Interviewer: The target is the nucleotide triphosphate diphosphatase NUDT15 from Pseudomonas aeruginosa.

Target sequence: MSNAVGVGVAVIICREGRVLVGRRKGSHGEGAWAVPGGRLEFGETVEECARREVLEETGLRLGEITQCKLATNDIFASEGKHFVTLWALAKLEDDQAPTTLEPHKCHGWEWHHWDSIPQPHFLPLANLKRQHPPIPEGL

Starting binder sequence: GFSKEELPNMFFGQMLKVFLKQNPALLKELEGKTREEQQAVLVEKAGDNPELYEKAMKKFREKIAQ

Predicted structure:
């Protein structure tokens, strides 16, 4: 099997100045805090992937999704994985609550201010933050 | 093991994954529905397609067995 580079989609879900994050479980990046997301599938748009992964992991139904003009090049050297991650932004303007639909992969979902997301950060999130994106300004 | 609350959530999630992979258009059917309404849709789809239900159940059992 060759070492292929995957394409991921990560979704920053904003509500009232906070973003949705969860602590990863049972996979690469175990114990690190990440936003919902997953692998882009063949034939899927970024928006479709974002909606699907968020629904599957949290049960949240998103409204408008915008793709950030940012990507991260995420090399998980110790796990032998490599993803280019495309970042999407969505606002949650209603009172939906996330559900932990994959408790074997996630310890639960929490709302945190962008600048105070608990450590450690999942590599793609850490890489995005080093780019100093304008995301906090849009919260 | 998993709690009494976690197991139904895991099974619902596994149903979503299996049915959405087979029928991506289902995502649009589920938009705007509450979780309870989505569960009802998935139960109906499972009755119409026992093979997909059995696939979801098999994957669910694999995940809870570790």
């Amino acid at each position: 099997m060759s070492n292929a580079v995957g394409v991921g989609v990560a979704v920053i879900i904003c509500r009232e100045g906070r973003v949705l994050v969860g602590r990863r479980k049972g996979s690469h990046g175990e114990g690190a805090w990440a936003v919902p997301g997953g692998r882009l599938e063949f034939g899927e748009t970024v928006e479709e992937c974002a909606r699907r992964e968020v629904l599957e992991e949290t049960g949240l139904r998103l409204g408008e999704i915008t793709q950030c003009k940012l990507a991260t090049n995420d090399i998980f050297a110790s796990e032998g994985k490599h993803f280019v991650t495309l970042w999407a932004l969505a606002k949650l303007e209603d009172d939906q609550a996330p559900t932990t639909l994959e408790p074997h992969k996630c310890h639960g979902w929490e709302w945190h201010h962008w600048d105070s997301i608990p450590q450690p950060h999942f590599l793609p999130l850490a890489n995005l933050k080093r780019q100093h994106p304008p995301i906090p300004e849009g919260l | 093991g998993f709690s009494k609350e976690e197991l139904p959530n895991m099974f619902f999630g596994q149903m979503l994954k299996v049915f959405l992979k087979q029928n991506p258009a289902l995502l649009k059917e589920l938009e705007g529905k509450t979780r309870e309404e989505q569960q009802a849709v998935l139960v109906e789809k499972a009755g119409d397609n026992p093979e997909l239900y059995e696939k979801a159940m098999k994957k669910f059992r694999e995940k809870i067995a570790q």

Designer: Every structure and outcome here is a computed prediction, and nothing has been measured experimentally.

Interviewer: What happens with glycine 13 to histidine, in the binder's first helix?

Designer: It ranks far worse than the starting design. Gly13 just grazes the target's Leu101, and with histidine the complex cannot be modelled reliably. There is probably too little room for a ring.

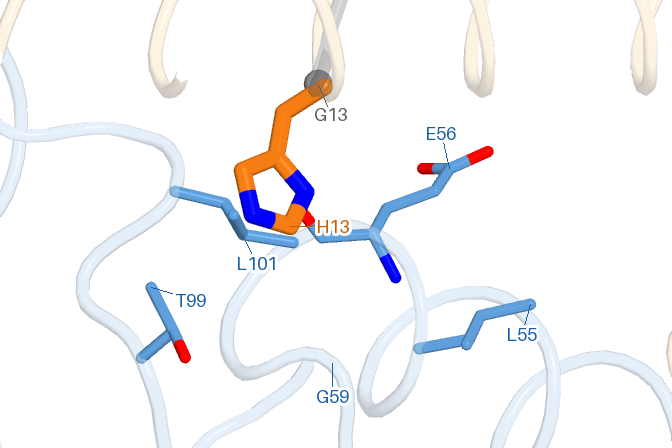
Glycine 13 to histidine, overlaid on the earlier pose near Leu55, Glu56 and Leu101, with the old side chain gray, the new one orange and target residues blue. Here and below, any dashes link polar atoms that lie close in one sampled model; the text counts only contacts that most of the models share.

Interviewer: And lysine 17 to serine, a turn further along?

Designer: Predicted binding is much weaker. Lys17 rests against the target's Glu56 and forms salt bridges with Glu56 and Glu102, despite the target's Lys105 nearby. Serine is short and uncharged, which may explain why no dependable pose emerges.

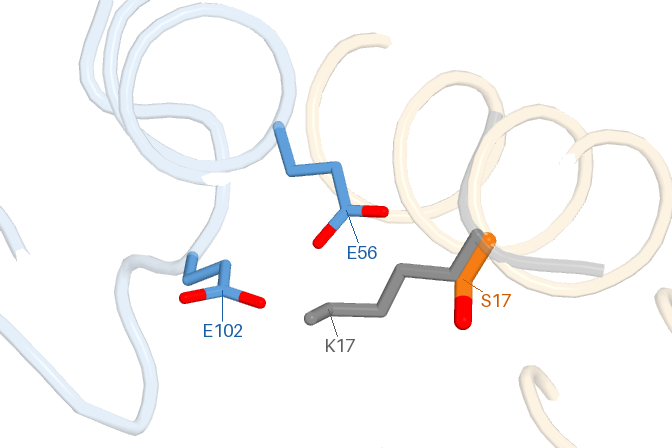
Lysine 17 to serine, overlaid on the earlier pose beside the target's Glu56 and Glu102.

Interviewer: What about arginine 35 to serine, in the third helix?

Designer: It ranks about level, and arginine stays. The hydrogen bond from Arg35 to the target's Thr99 disappears, and serine only brushes the target's Arg61, so that bond seems to contribute little.

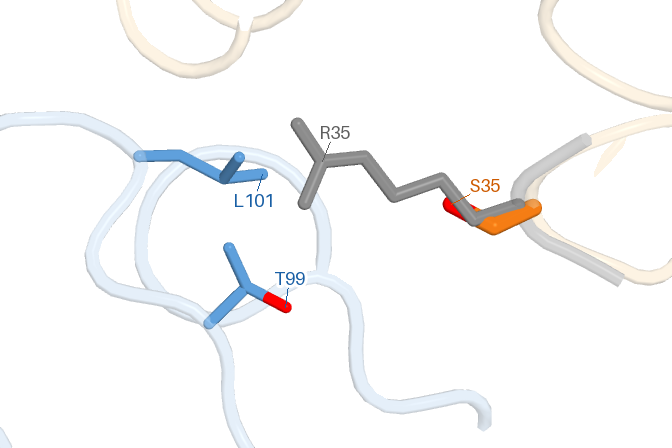
Arginine 35 to serine, with the target's Thr99 and Leu101.

Interviewer: How does lysine 17 to glutamate fare?

Designer: It scores far below the starting design. The salt bridges of Lys17 give way to an uncertain pose, plausibly because a negative charge now faces the target's Glu56 and Glu102.

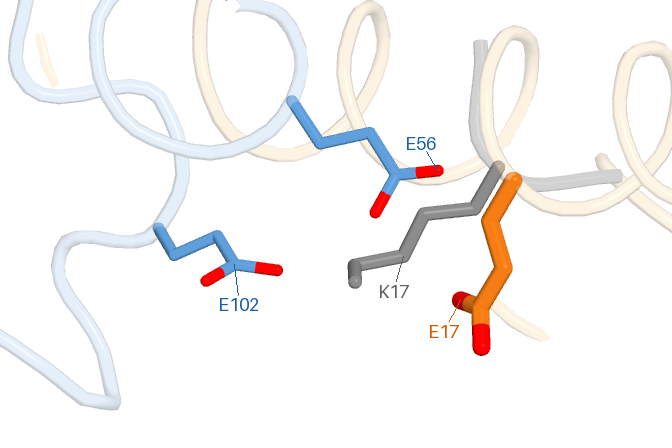
Lysine 17 to glutamate, overlaid on the earlier pose beside the target's Glu56 and Glu102.

Interviewer: And glutamate 44 to glutamine, in the third helix?

Designer: This mutant ranks far higher and becomes the best design so far, so Gln44 is carried forward. The replacement removes a negative charge, but neither side chain touches the target consistently, and the contacts do not explain the gain.

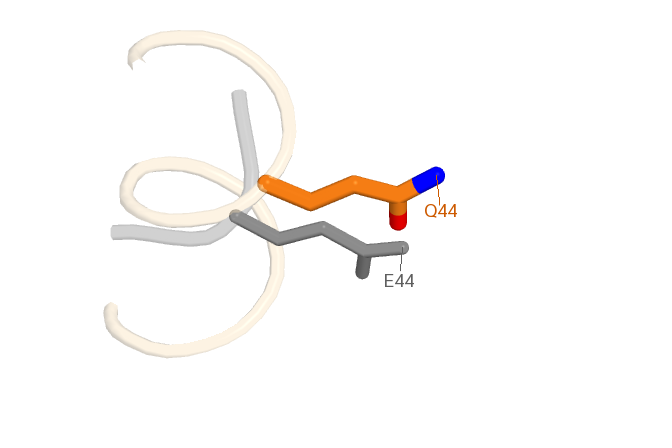
Glutamate 44 to glutamine, with no target residue near enough to draw.

Interviewer: What does lysine 17 to phenylalanine do?

Designer: It is a much poorer predicted binder than the best design so far, with no trustworthy pose. Phenylalanine offers bulk but cannot pair with the target's Glu56 and Glu102. Like serine and glutamate, it lacks the positive charge this spot appears to need.

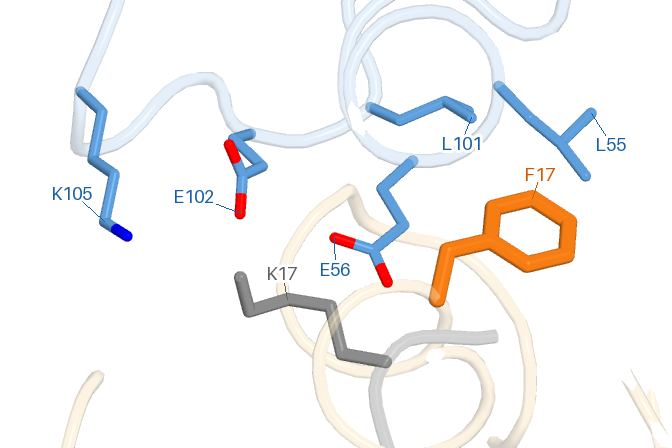
Lysine 17 to phenylalanine, overlaid on the earlier pose near the target's Glu56, Glu102 and Lys105.

Interviewer: What about lysine 63 to alanine, in the fourth helix?

Designer: It ranks better, and Ala63 joins Gln44 in the best design so far. Both lysine and alanine lie against the target's His104, so the contacts offer no clear reason. Perhaps a small, helix-favoring residue makes the same contact without a long, charged chain to accommodate.

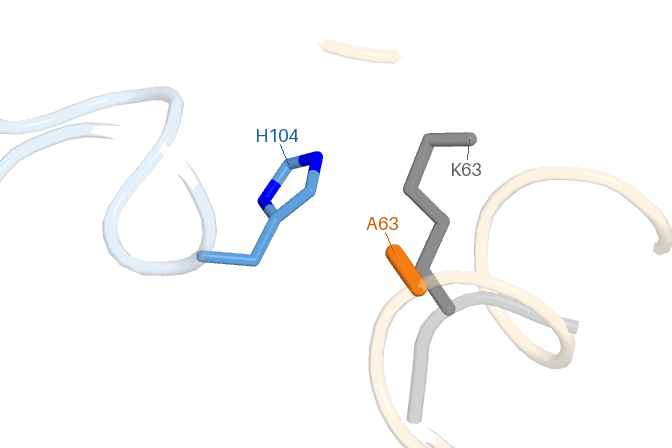
Lysine 63 to alanine, beside the target's His104.

Interviewer: And glycine 13 to tryptophan?

Designer: The mutant ranks far lower. Gly13 now lightly touches the target's Glu56 and Leu101, and tryptophan leaves the binder's placement uncertain. As with histidine, a ring probably obstructs the helix's close approach.

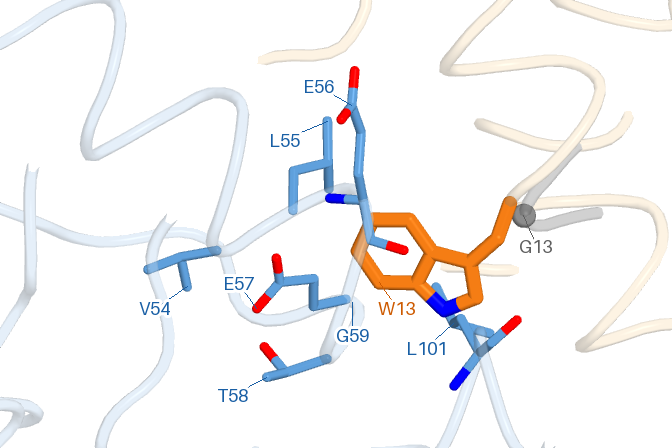
Glycine 13 to tryptophan, overlaid on the earlier pose near the target's Val54 to Gly59 and Leu101.

Interviewer: How about leucine 27 to phenylalanine, in the second helix?

Designer: It scores below the best design so far. Leu27 nestles against the target's Arg51 and Arg52, and phenylalanine keeps both while reaching the target's Leu55. Elsewhere, the binder's Lys17 gains packing against the target's Glu102, but the binder's Glu31 loses its packing against Arg51. The larger ring may disturb the local fit.

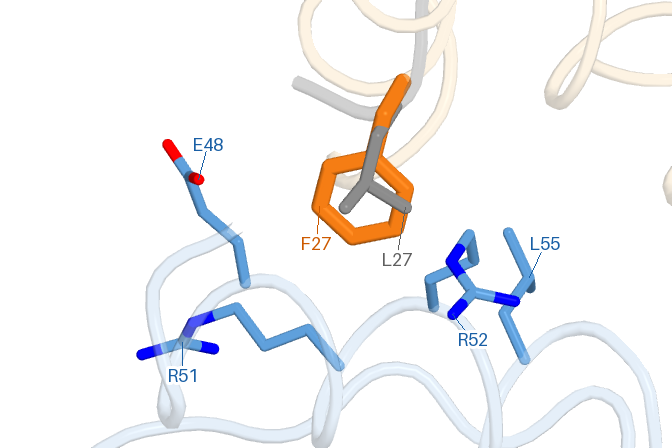
Leucine 27 to phenylalanine, with the target's Glu48, Arg51, Arg52 and Leu55.

Interviewer: What comes of glutamate 6 to leucine, in the first helix?

Designer: Predicted binding is weaker. Either side chain sits against the target's Pro103, so the contacts leave the drop unexplained. A more hydrophobic residue beside a proline is not automatically an improvement.

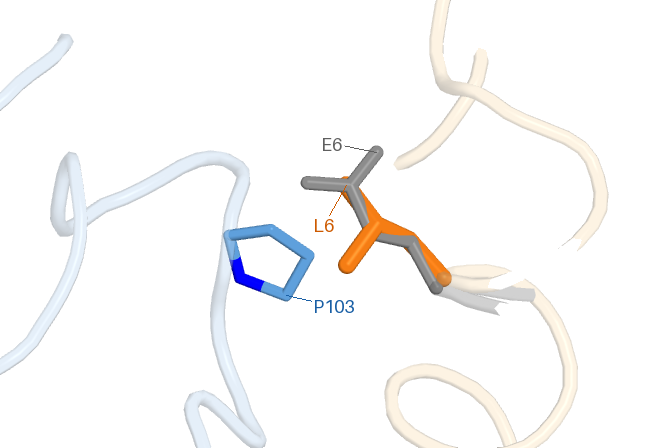
Glutamate 6 to leucine, beside the target's Pro103.

Interviewer: And leucine 16 to asparagine, in that same helix?

Designer: That ranks far worse. Leu16 leans on the target's Leu55 and Glu56, whereas the mutant has no reliable pose. Asparagine is polar and less comfortable in a helix, so it likely weakens both the hydrophobic contact and the structure presenting it.

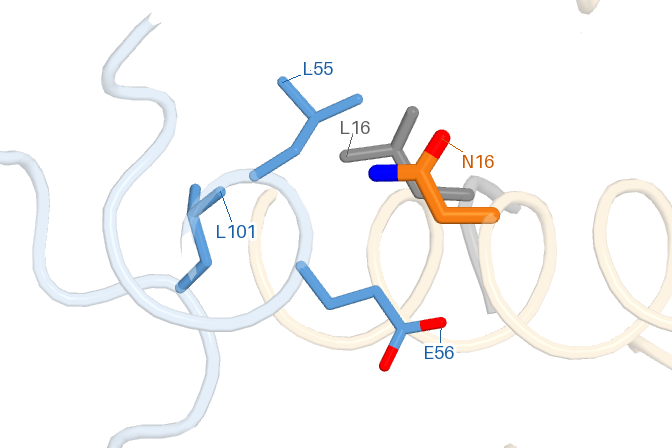
Leucine 16 to asparagine, overlaid on the earlier pose near the target's Leu55, Glu56 and Leu101.

Interviewer: What about leucine 27 to glutamine?

Designer: It is a far poorer predicted binder. Where leucine lay against the target's Arg51 and Arg52, glutamine yields no convincing arrangement. Arginine has a hydrocarbon stem, and alongside the phenylalanine result, this suggests these stems suit a nonpolar partner of moderate size.

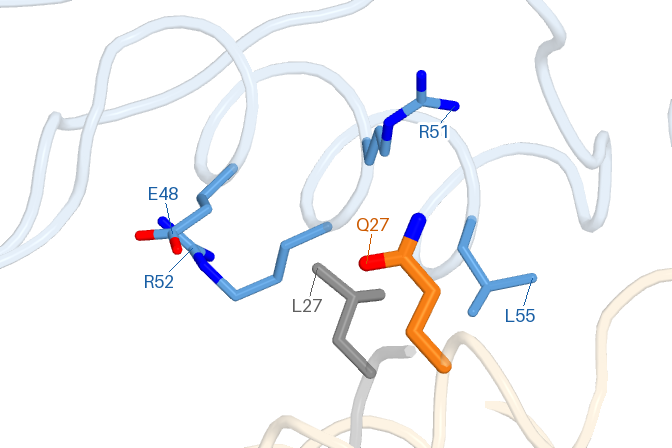
Leucine 27 to glutamine, overlaid on the earlier pose near the target's Glu48, Arg51, Arg52 and Leu55.

Interviewer: How does methionine 10 to tryptophan do, in the first helix?

Designer: It scores far below the best design so far. Tryptophan keeps methionine's contacts with the target's Pro103 and His104 and adds a hydrogen bond to His104. However, the binder's Ala63 loses touch with that histidine, so the rigid ring may crowd a space that flexible methionine fits.

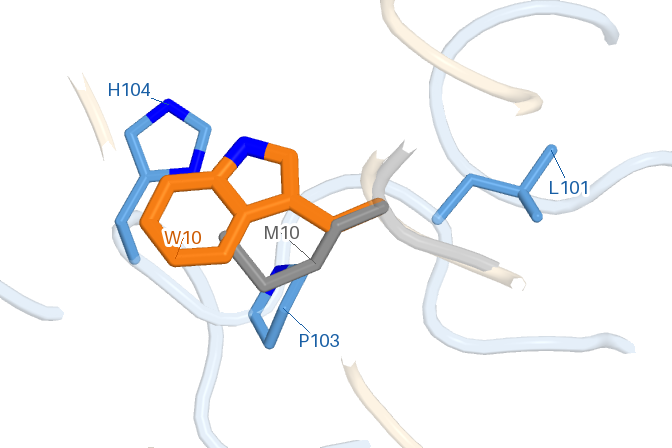
Methionine 10 to tryptophan, with the target's Leu101, Pro103 and His104.

Interviewer: And leucine 30 to serine, in the second helix?

Designer: The mutant ranks much lower. Leu30 makes only glancing contact with the target's Leu55 and Arg61, and serine retains just the touch on Arg61. The binder's Glu31 also stops packing against the target's Arg51. Leucine may therefore matter partly by holding its own helix in position.

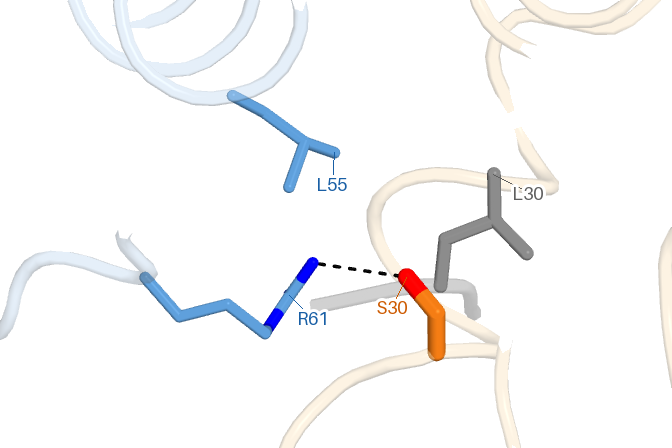
Leucine 30 to serine, with the target's Leu55 and Arg61.

Interviewer: What happens next door, with glutamate 31 to arginine?

Designer: Predicted binding is far weaker. Glu31 lies against the target's Arg51 and forms a salt bridge with it. Arginine finds no lasting contact and the binder shifts, probably because the target's Arg51 and Arg61 repel another positive charge.

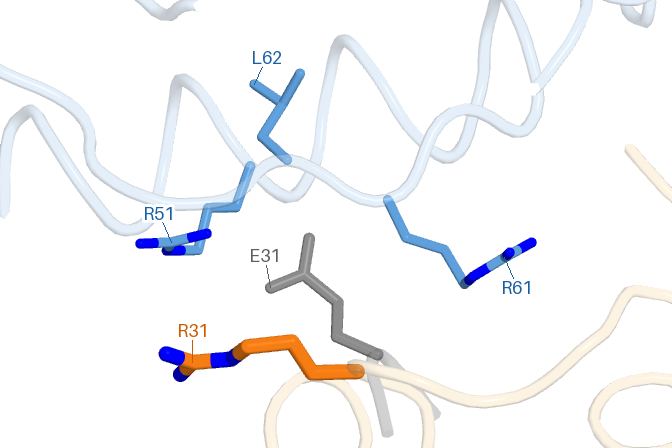
Glutamate 31 to arginine, with the target's Arg51, Arg61 and Leu62.

Interviewer: And glutamate 31 to methionine?

Designer: It scores above the best design so far, and Met31 is kept. The salt bridge goes, and the binder's Leu20 loses contact with the target's Glu56, but methionine spreads across the target's Arg51, Leu55 and Arg61. That nonpolar packing seems worth more than the charge pair, and it avoids the repulsion arginine would bring.

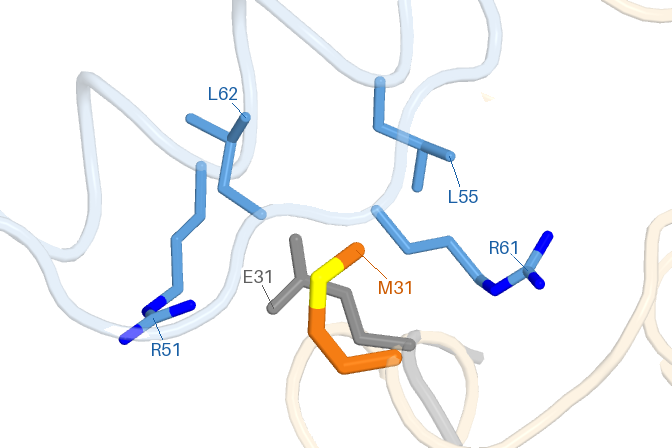
Glutamate 31 to methionine, with the target's Arg51, Leu55, Arg61 and Leu62.

Interviewer: What about phenylalanine 12 to methionine, in the first helix?

Designer: It ranks far worse. Phe12 rests on the target's Leu101, while methionine makes no persistent contact. The binder's Leu16 and Met31 also lose the target's Leu55, and its Leu27 loses the target's Glu48. The ring may brace the wider interface.

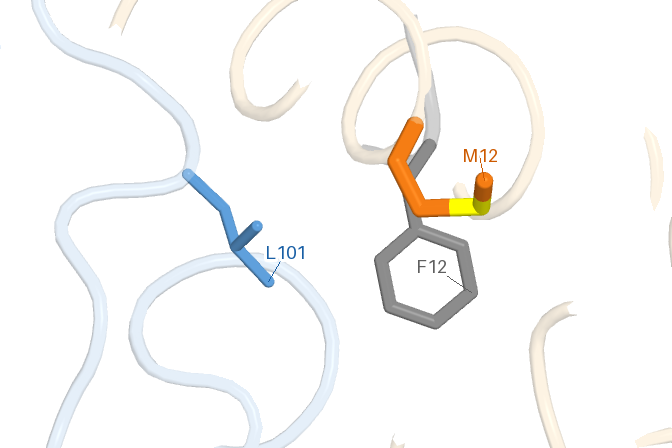
Phenylalanine 12 to methionine, beside the target's Leu101.

Interviewer: Which design is best overall?

Designer: The one combining glutamate 44 to glutamine, lysine 63 to alanine and glutamate 31 to methionine. It ranks far above the start, and its interface is predicted with confidence.

Final binder sequence: GFSKEELPNMFFGQMLKVFLKQNPALLKELMGKTREEQQAVLVQKAGDNPELYEKAMKKFREAIAQ

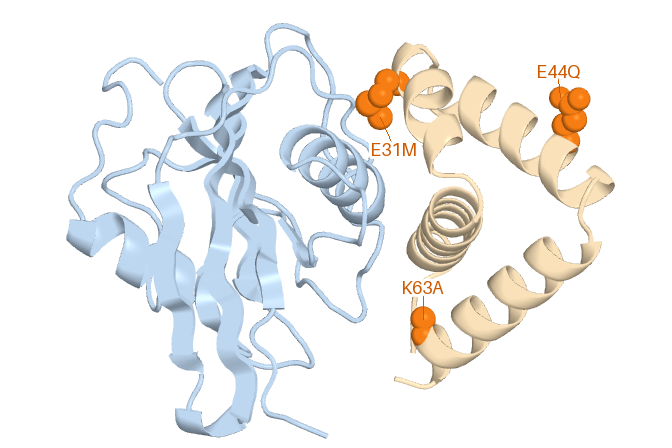
The final complex, with the target pale blue, the binder pale orange and side chains that differ from the start as orange spheres.

Interviewer: What does this target want from a binder?

Designer: The predictions favor nonpolar packing along the target's helix around Arg51, Arg52 and Leu55, supplied by the binder's Leu16, Leu20, Leu27 and Met31 and supported by Leu30. Against the target's loop from Leu101 to His104, they favor the binder's aromatic Phe12, flexible Met10 and small Ala63, with glutamate preferred to leucine at position 6. Between these patches, they favor the tiny Gly13 and a positive Lys17 facing the target's Glu56 and Glu102. Away from the interface, glutamine is preferred to glutamate at binder position 44, for reasons that remain unclear.

They disfavor bulky rings at binder positions 10, 13 and 27, polar residues at 16, 27 and 30, and losing the ring at 12. They also count against removing the positive charge at 17 or introducing one at 31.